A lone phenylalanine stood out among the many charged side chains on the mostly helical face of our target, a DUF7698 domain-containing protein. Against it sat an antibody Fv. Every structure and binding outcome here was computed, and none was checked by experiment.

Target: MKNHFEALYQRHTELKARFQTAKAANDTEAMEQVRAERKALDESIEAEGSAFARIYDLYESAKDRGNEHIDICECYDYRDEGSLITCLRELGIEAFTFSSRWSSAVESAWTFTKLGCTLMGMVEINSQTTNWDGDGYEKCHAYLFKIQ

Starting antibody: VH: EVKLHQSGAELVNPGASVKISCKAPGYLFNNRGMEWVKQRPGHGLEWIGEIYKFDGEPNYNEKFKDKATFTADTSSNTAYMQLSSLTSDDSAVYYCAKYGHLYWGQGTTVTVSS VL: DIELTQSPSSMYASLGERVTITCKASQDKSRFRNWFQQKPGKSPKTLIYHLSKLADGVPSRFSGSGSGQDYSLIISSLEFEDMGIYYCLQRGVNLATFGGGTKLELK

Co-folded model of the target and the binder:
């Protein structure tokens, strides 16, 4: 399962590189072909199901920022934590981080524990926020959970 | 549920321009294309075009290529559509959407005064 | 370009009735075919994506099917909340096309 996400991400990375090469050459036919291939790939991801596609979006975001694990951040809708953890477990994902700047972060972490996750400690990750210089990402701390 | 949030209603003069915003959650904004749809009162839905963040290139329905301009601001997870040279035919509700499970914005009403 | 012919343009139906709305595409393309519901003053809501997959939170009385150029939305047993306008969609590589819509009214 994790190898499947990795293969999808590699395909997205390859398509992006091919697109940039075609754009630099002003090759509009190649640009259109790459776009068609990307759309077909995105359609195949969505055909796996809405939960699969949403979790892949989190995976892609984490990989783009250099994080080891998928991060459940404050932008994600927490009102359905049970469905999220069930999907992660079914996809064979063994761990995730939880980063939150909300005062209710302890209650959310408690909820993940009740859903069968084990708090492993705190780790540093790259957040979605660009740093002051705009050349990277602000670091933040996140809880690391292992999914049983 | 995931929701897209659009800017408020606009009342504008003929010949002017208007810029509509559409904000998405960061993880959703970064990975998926944003689409724009027009609906005139009492009419059906018309696809205006799309912009994929992956390549940053807009793709317009030929009918709208001289009317609409798409941009995106990744720092704010916001997509924009600018409508130029407004006429009464441009009076409509405009929606943004993300394809796939098709998350829709609440719509932005543009009224071009006669 | 892909043309979609959606039929009927309007219809009346009774509660509990089976309702079928059809779209015919001018070309046989991918299974990227969707159905939407729109109620007065509201944005469209996705019912069916990828021809037959039910969107999250959509009641199981809705289903989609089709092959070749023809595809259909089916409501197995009409409920009052199902009144509204229904649209089909087909997406090609660089163009998406909506059907003309079907207004579903209570008989």
């Amino acid at each position: 399962m994790k190898n499947h996400f990795e293969a999808l991400y590699q395909r997205h990375t390859e398509l992006k590189a091919r697109f940039q090469t075609a754009k630099a050459a002003n090759d509009t036919e190649a640009m259109e072909q790459v776009r068609a291939e990307r759309k077909a790939l995105d359609e195949s991801i969505e055909a796996e199901g809405s939960a699969f596609a949403r979790i892949y979006d989190l995976y892609e975001s984490a990989k783009d920022r250099g994080n080891e694990h998928i991060d459940i951040c404050e932008c994600y809708d927490y009102r359905d934590e049970g469905s999220l953890i069930t999907c992660l477990r079914e996809l064979g994902i063994e761990a995730f981080t939880f980063s939150s700047r909300w005062s209710s972060a302890v209650e959310s972490a408690w909820t993940f524990t009740k859903l069968g996750c084990t708090l492993m400690g705190m780790v540093e990750i790259n957040s979605q926020t660009t740093n002051w210089d705009g050349d990277g990402y602000e670091k933040c701390h996140a809880y690391l959970f292992k999914i049983q | 549920e995931v929701k897209l949030h659009q800017s408020g209603a606009e009342l504008v003069n003929p010949g002017a321009s208007v810029k509509i915003s559409c904000k998405a959650p960061g993880y959703l904004f970064n990975n998926r294309g944003m689409e724009w749809v027009k609906q005139r009162p009492g009419h059906g839905l018309e696809w205006i075009g799309e912009i994929y963040k992956f390549d940053g290139e807009p793709n317009y329905n030929e009918k709208f290529k001289d009317k609409a301009t798409f941009t995106a601001d990744t720092s704010s997870n916001t997509a924009y559509m600018q409508l130029s040279s407004l006429t009464s035919d441009d009076s409509a509700v405009y929606y943004c959407a993300k394809y796939g499970h098709l998350y829709w914005g609440q719509g932005t009403t543009v009224t071009v005064s006669s | 370009d892909i043309e979609l012919t959606q039929s009927p343009s309007s219809m009346y139906a009774s509660l509990g009735e089976r309702v079928t709305i059809t779209c015919k595409a001018s070309q046989d393309k991918s299974r990227f075919r969707n159905w939407f519901q729109q109620k007065p003053g509201k944005s469209p809501k996705t019912l069916i994506y990828h021809l037959s997959k039910l969107a999250d939170g959509v009641p199981s009385r809705f289903s989609g099917s089709g092959s070749g150029q023809d595809y259909s939305l089916i409501i197995s047993s009409l409920e009052f909340e199902d009144m509204g306008i229904y649209y089909c969609l087909q997406r090609g590589v660089n163009l998406a096309t909506f059907g003309g819509g079907t207004k579903l009214e209570l008989k």

Antibody residues are marked HC (heavy chain) or LC (light chain), and unmarked residues belong to the target. Numbering runs sequentially along each chain.

Step 1 changed N to Q at HC position 31 and L to P at LC position 95. The asparagine, in CDR-H1, had hydrogen-bonded to R38 and D57 and touched E60; the leucine had no stable contact. With both applied, predicted binding was reduced. The variant could not be placed reliably, so the cause stayed unclear.

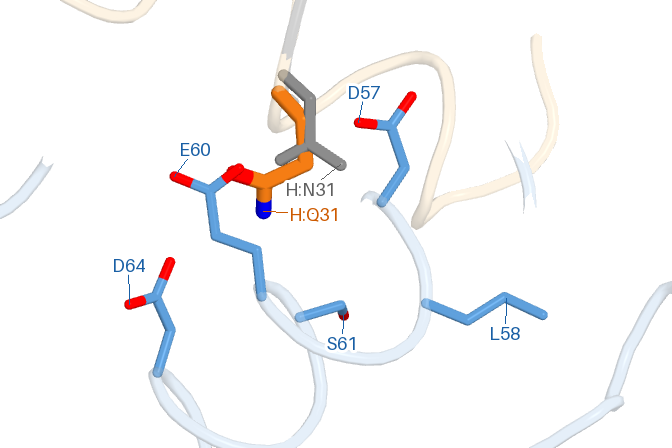
N to Q at HC position 31 near target D57 and E60, with the old side chain gray, the new one orange and the target blue. These views use one predicted model apiece and draw its polar contacts as dashes; some don't hold up in repeat predictions, and the text doesn't count them.

Step 2 made three HC mutations: Y to D at position 52, F to V at 54 and Y to F at 103. HC Y52 had rested on K39, HC F54 had nestled among L15, K16, F19, V34 and R38, and HC Y103 had grazed R54. Predicted affinity diminished versus the baseline. No dependable pose emerged, but removing two CDR-H2 rings plausibly cost packing.

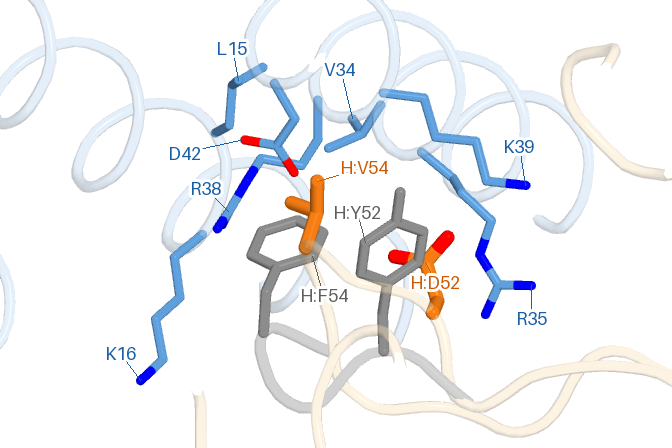
Y to D at HC position 52 and F to V at 54, overlaid on the earlier pose near target K16, R38 and K39.

Step 3 changed E to M at HC position 50, the salt-bridge partner of K39, and F to R at HC position 54, beside F19. Our screen predicted much weaker binding. The pose was uncertain, though losing an acid and adding a base probably suited this positive patch poorly.

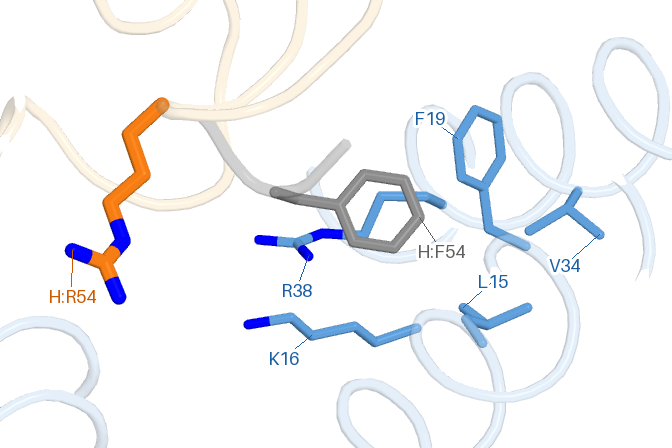
F to R at HC position 54, overlaid on the earlier pose near target K16, F19 and R38.

Step 4 changed G to D at HC position 56, which had no lasting contact, and K to L at LC position 53, which had touched A47 and bonded to its backbone. The computed result was a gain in binding, and this became the baseline. The leucine packed on A47, perhaps a better match for that nonpolar residue. The aspartate found no steady partner, while HC G26 gained a backbone hydrogen bond to Q128.

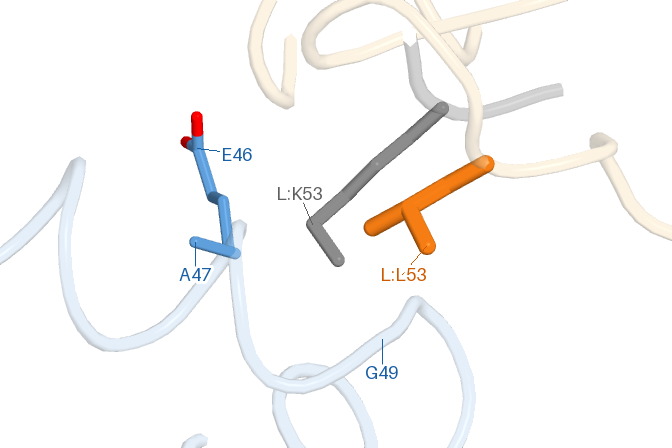
K to L at LC position 53, near target E46 and A47.

Step 5 changed D to L at HC position 55, G to H at LC position 92 and V to Q at LC position 93. The aspartate had touched F19 and paired with R35, the valine had contacted A36 and K39, and the glycine had no regular partner. With these applied, expected binding fell. The leucine kept F19, but neither new LC residue engaged the target. Losing the R35 salt bridge and the valine's contacts likely hurt.

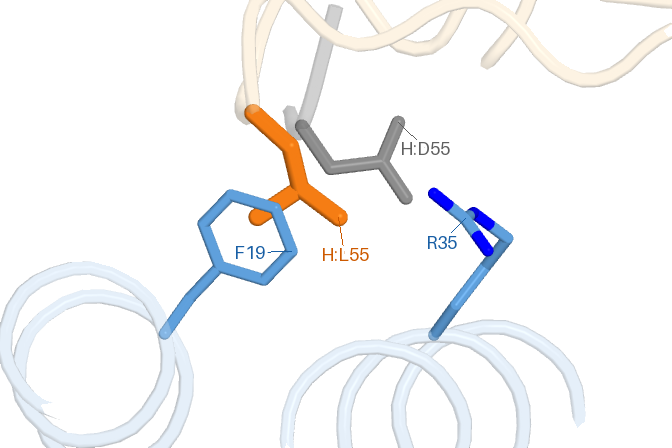
D to L at HC position 55, near target F19 and R35.

Step 6 changed F to Y at HC position 54, in the patch around F19, and H to Y at LC position 50, which had contacted E46 and A47. Modelled affinity dropped below the baseline. LC Y50 kept those partners and added E43. HC Y54 bonded to Q20 through its backbone but packed only on K16, suggesting that its hydroxyl fitted the old site badly.

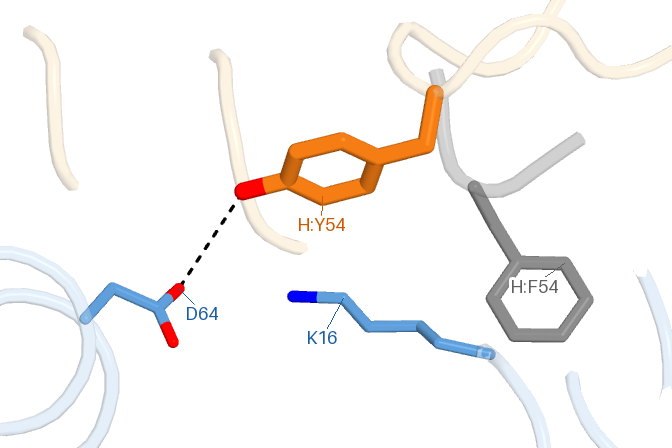
F to Y at HC position 54 near target K16 and D64, with the old binder overlaid on the new pose.

Step 7 changed N to D at HC position 31, beside D57 and E60, and D to V at LC position 56, which had bonded to S50 and paired with R54. The screen predicted far weaker binding. There was no trustworthy pose, but an acid placed among acids and a deleted salt bridge were both plausible causes.

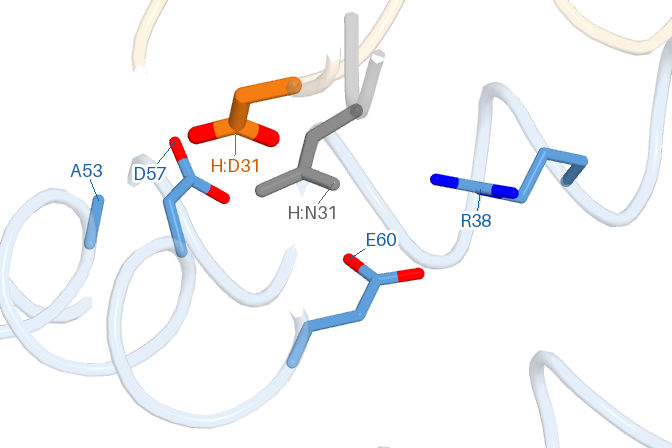
N to D at HC position 31, overlaid on the earlier pose near target D57 and E60.

Step 8 changed D to R at HC position 55 and D to T at LC position 56, the partners of R35 and R54 respectively. The result was a large predicted loss in binding. The complex could not be modelled confidently; both target arginines presumably preferred an acid opposite them.

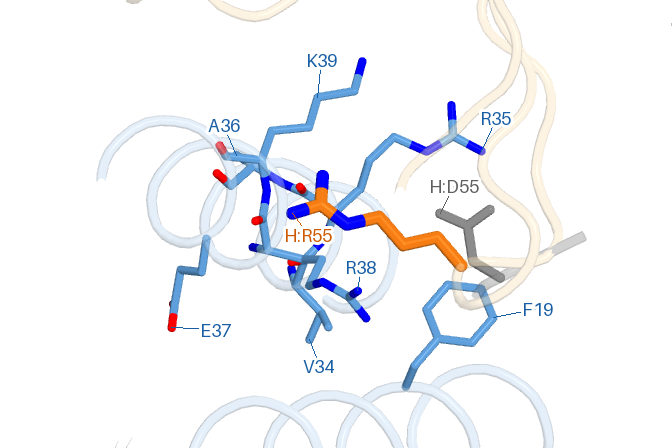
D to R at HC position 55, overlaid on the earlier pose near target R35 and R38.

Step 9 changed Y to T at HC position 27, which had lain against D57, L58 and C75, and E to D at HC position 50, the partner of K39. With both applied, computed binding was sharply reduced. No convincing pose was found, but the shorter side chains may have fallen short of their partners.

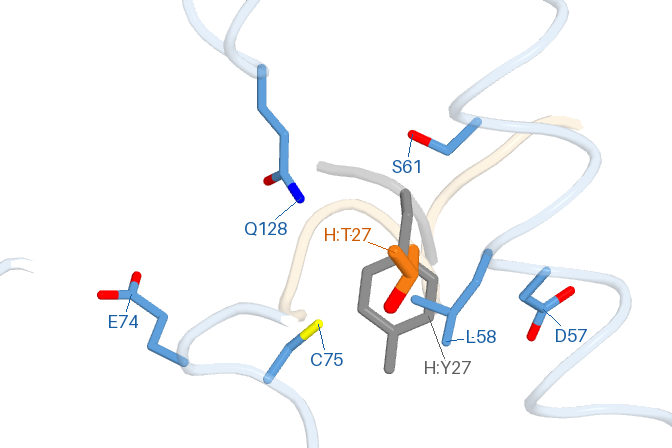
Y to T at HC position 27, near target D57, L58 and C75.

Step 10 made three HC mutations: N to R at position 31, E to D at 57 and G to S at 100. The asparagine had contacted R38, D57 and E60, the glutamate had met M31 and R35, and the glycine had brushed E46. Predicted affinity improved, and all three joined the baseline.

HC R31 formed salt bridges with E60 and D64 and a hydrogen bond with T13. HC D57 paired with R35 and R38 and touched F19, while HC S100 bonded to E46. Better charge matching probably outweighed the packing that HC F54 lost.

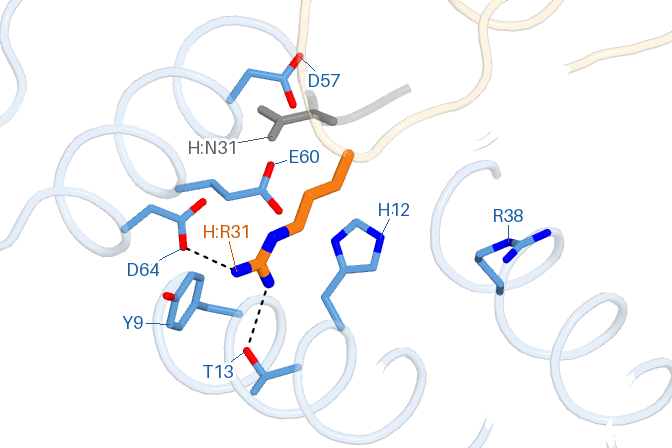
N to R at HC position 31, near target T13, E60 and D64.

Step 11 changed R to Q at HC position 31, the new partner of E60 and D64, and Y to F at LC position 49, a framework residue that had touched G49 and bonded to the S50 backbone. Our screen predicted greatly weakened binding. The glutamine merely touched E60 and the phenylalanine S50, so the missing salt bridges and hydrogen bonds were the likely cost.

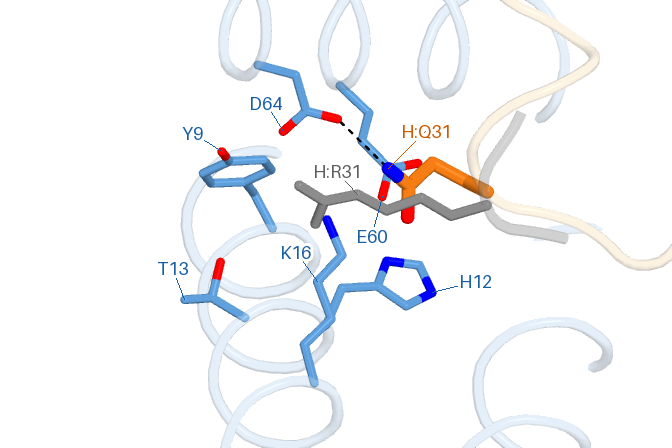
R to Q at HC position 31, near target T13, E60 and D64.

Step 12 changed Y to S at HC position 52, which had packed on R38 and bonded to D42, and F to N at LC position 32, which had leaned on E43. Modelled binding showed a heavy loss relative to the baseline. The small polar replacements only skimmed R38 and E43, suggesting too little packing remained.

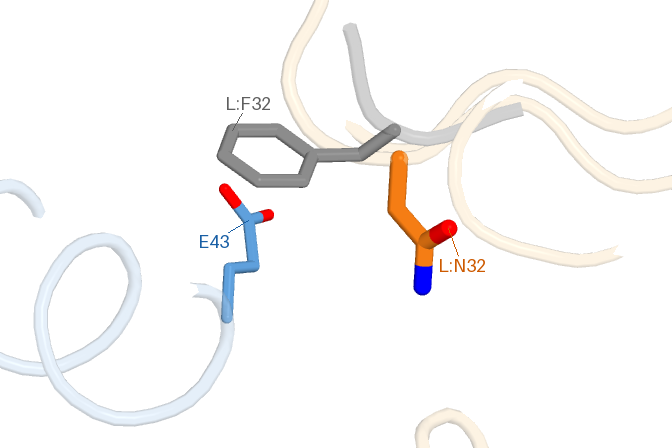
F to N at LC position 32, near target E43.

Step 13 changed G to W at HC position 26, whose backbone had bonded to Q128, and D to W at HC position 57, the partner of R35 and R38. With both applied, predicted binding declined. HC W26 lay against Q128, and HC W57 spread across F19, M31, E32 and R35. That extra surface apparently could not replace the salt bridges.

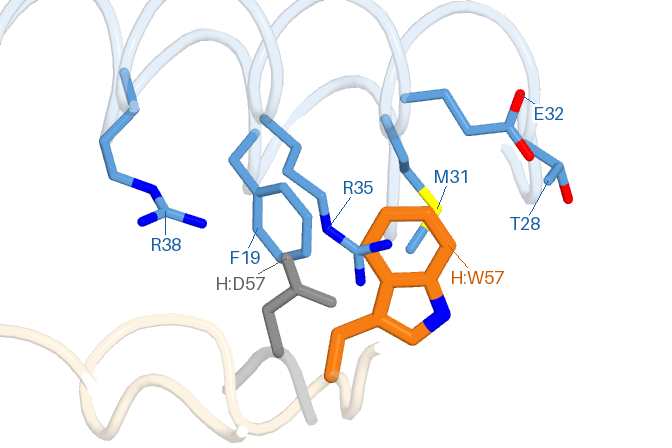
D to W at HC position 57, near target F19, R35 and R38.

Step 14 changed Y to R at HC position 99, in CDR-H3, and F to V at LC position 32. The rings had rested on E46 and E43 respectively. Computed affinity improved, making this the baseline. HC R99 formed salt bridges with both E46 and D57, while LC V32 kept the E43 contact. The charge pairs were the likelier cause, although neither mutation was tested alone.

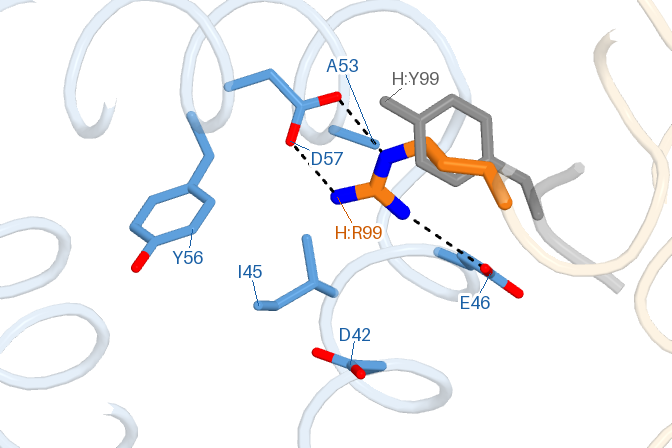
Y to R at HC position 99, near target E46, A53 and D57.

Step 15 changed F to R at HC position 54, by then contributing just a backbone bond to K16, and R to F at HC position 99, the partner of E46 and D57. The screen predicted much weaker binding. HC R54 reached E60 and D64 but sat near the positive K16, and HC F99 hardly met its two acids. Repulsion and lost salt bridges may both have mattered.

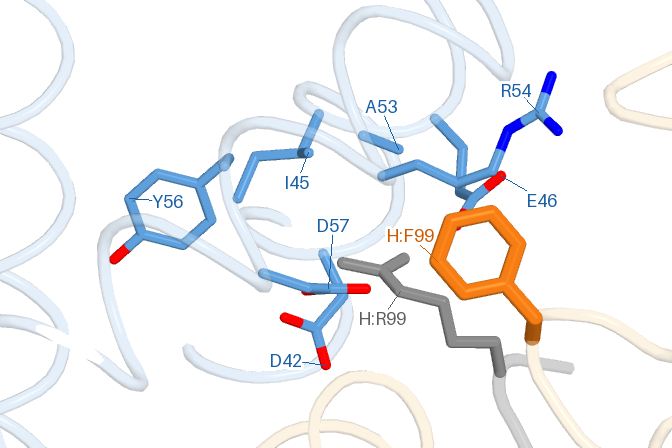
R to F at HC position 99, near target E46 and D57.

Step 16 changed Y to W at HC position 27, which had packed against D57, L58, E74 and C75, and R to S at LC position 91, which had touched K39 despite their like charges. The result was a steep loss in predicted binding. The tryptophan kept D57 and L58 and added Y76 and Q128, but the serine lost contact, and HC R31 let go of Y9 and T13. The larger ring may have shifted CDR-H1, though the contacts did not settle this.

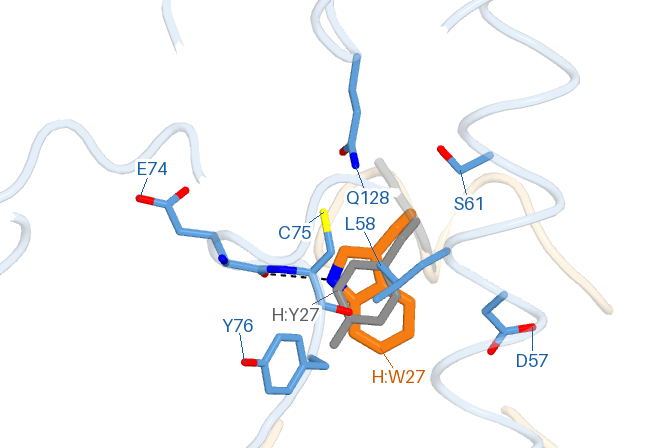
Y to W at HC position 27, near target L58, E74 and Y76.

The best design was therefore the one from step 14, carrying the mutations of steps 4, 10 and 14. It had a confidently modelled interface and was predicted to bind far better than the start.

Final antibody: VH: EVKLHQSGAELVNPGASVKISCKAPGYLFNRRGMEWVKQRPGHGLEWIGEIYKFDDDPNYNEKFKDKATFTADTSSNTAYMQLSSLTSDDSAVYYCAKRSHLYWGQGTTVTVSS VL: DIELTQSPSSMYASLGERVTITCKASQDKSRVRNWFQQKPGKSPKTLIYHLSLLADGVPSRFSGSGSGQDYSLIISSLEFEDMGIYYCLQRGVNLATFGGGTKLELK

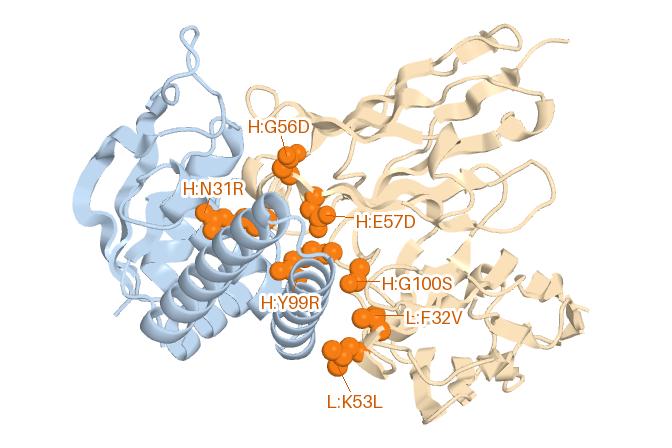
The final complex, with the target pale blue, the antibody pale orange and the mutated side chains as orange spheres.

Above all, the predictions favored matching charges patch by patch. Arginines at HC 31, 32 and 99 faced the target's acidic E46, D57, E60 and D64. Aspartates at HC 55, 56 and 57 faced K23, R35 and R38, while HC E50 paired with K39 and LC D56 with R54.

Around those pairs, they favored tyrosines at HC 27 and 52, phenylalanine at HC 54, a hydrogen-bonding serine at HC 100 and nonpolar side chains at LC 32 and 53. They disfavored trading salt bridges for bulk, placing like charges together and shrinking the HC aromatics. Because mutations always came in groups, each single-position preference remained an inference.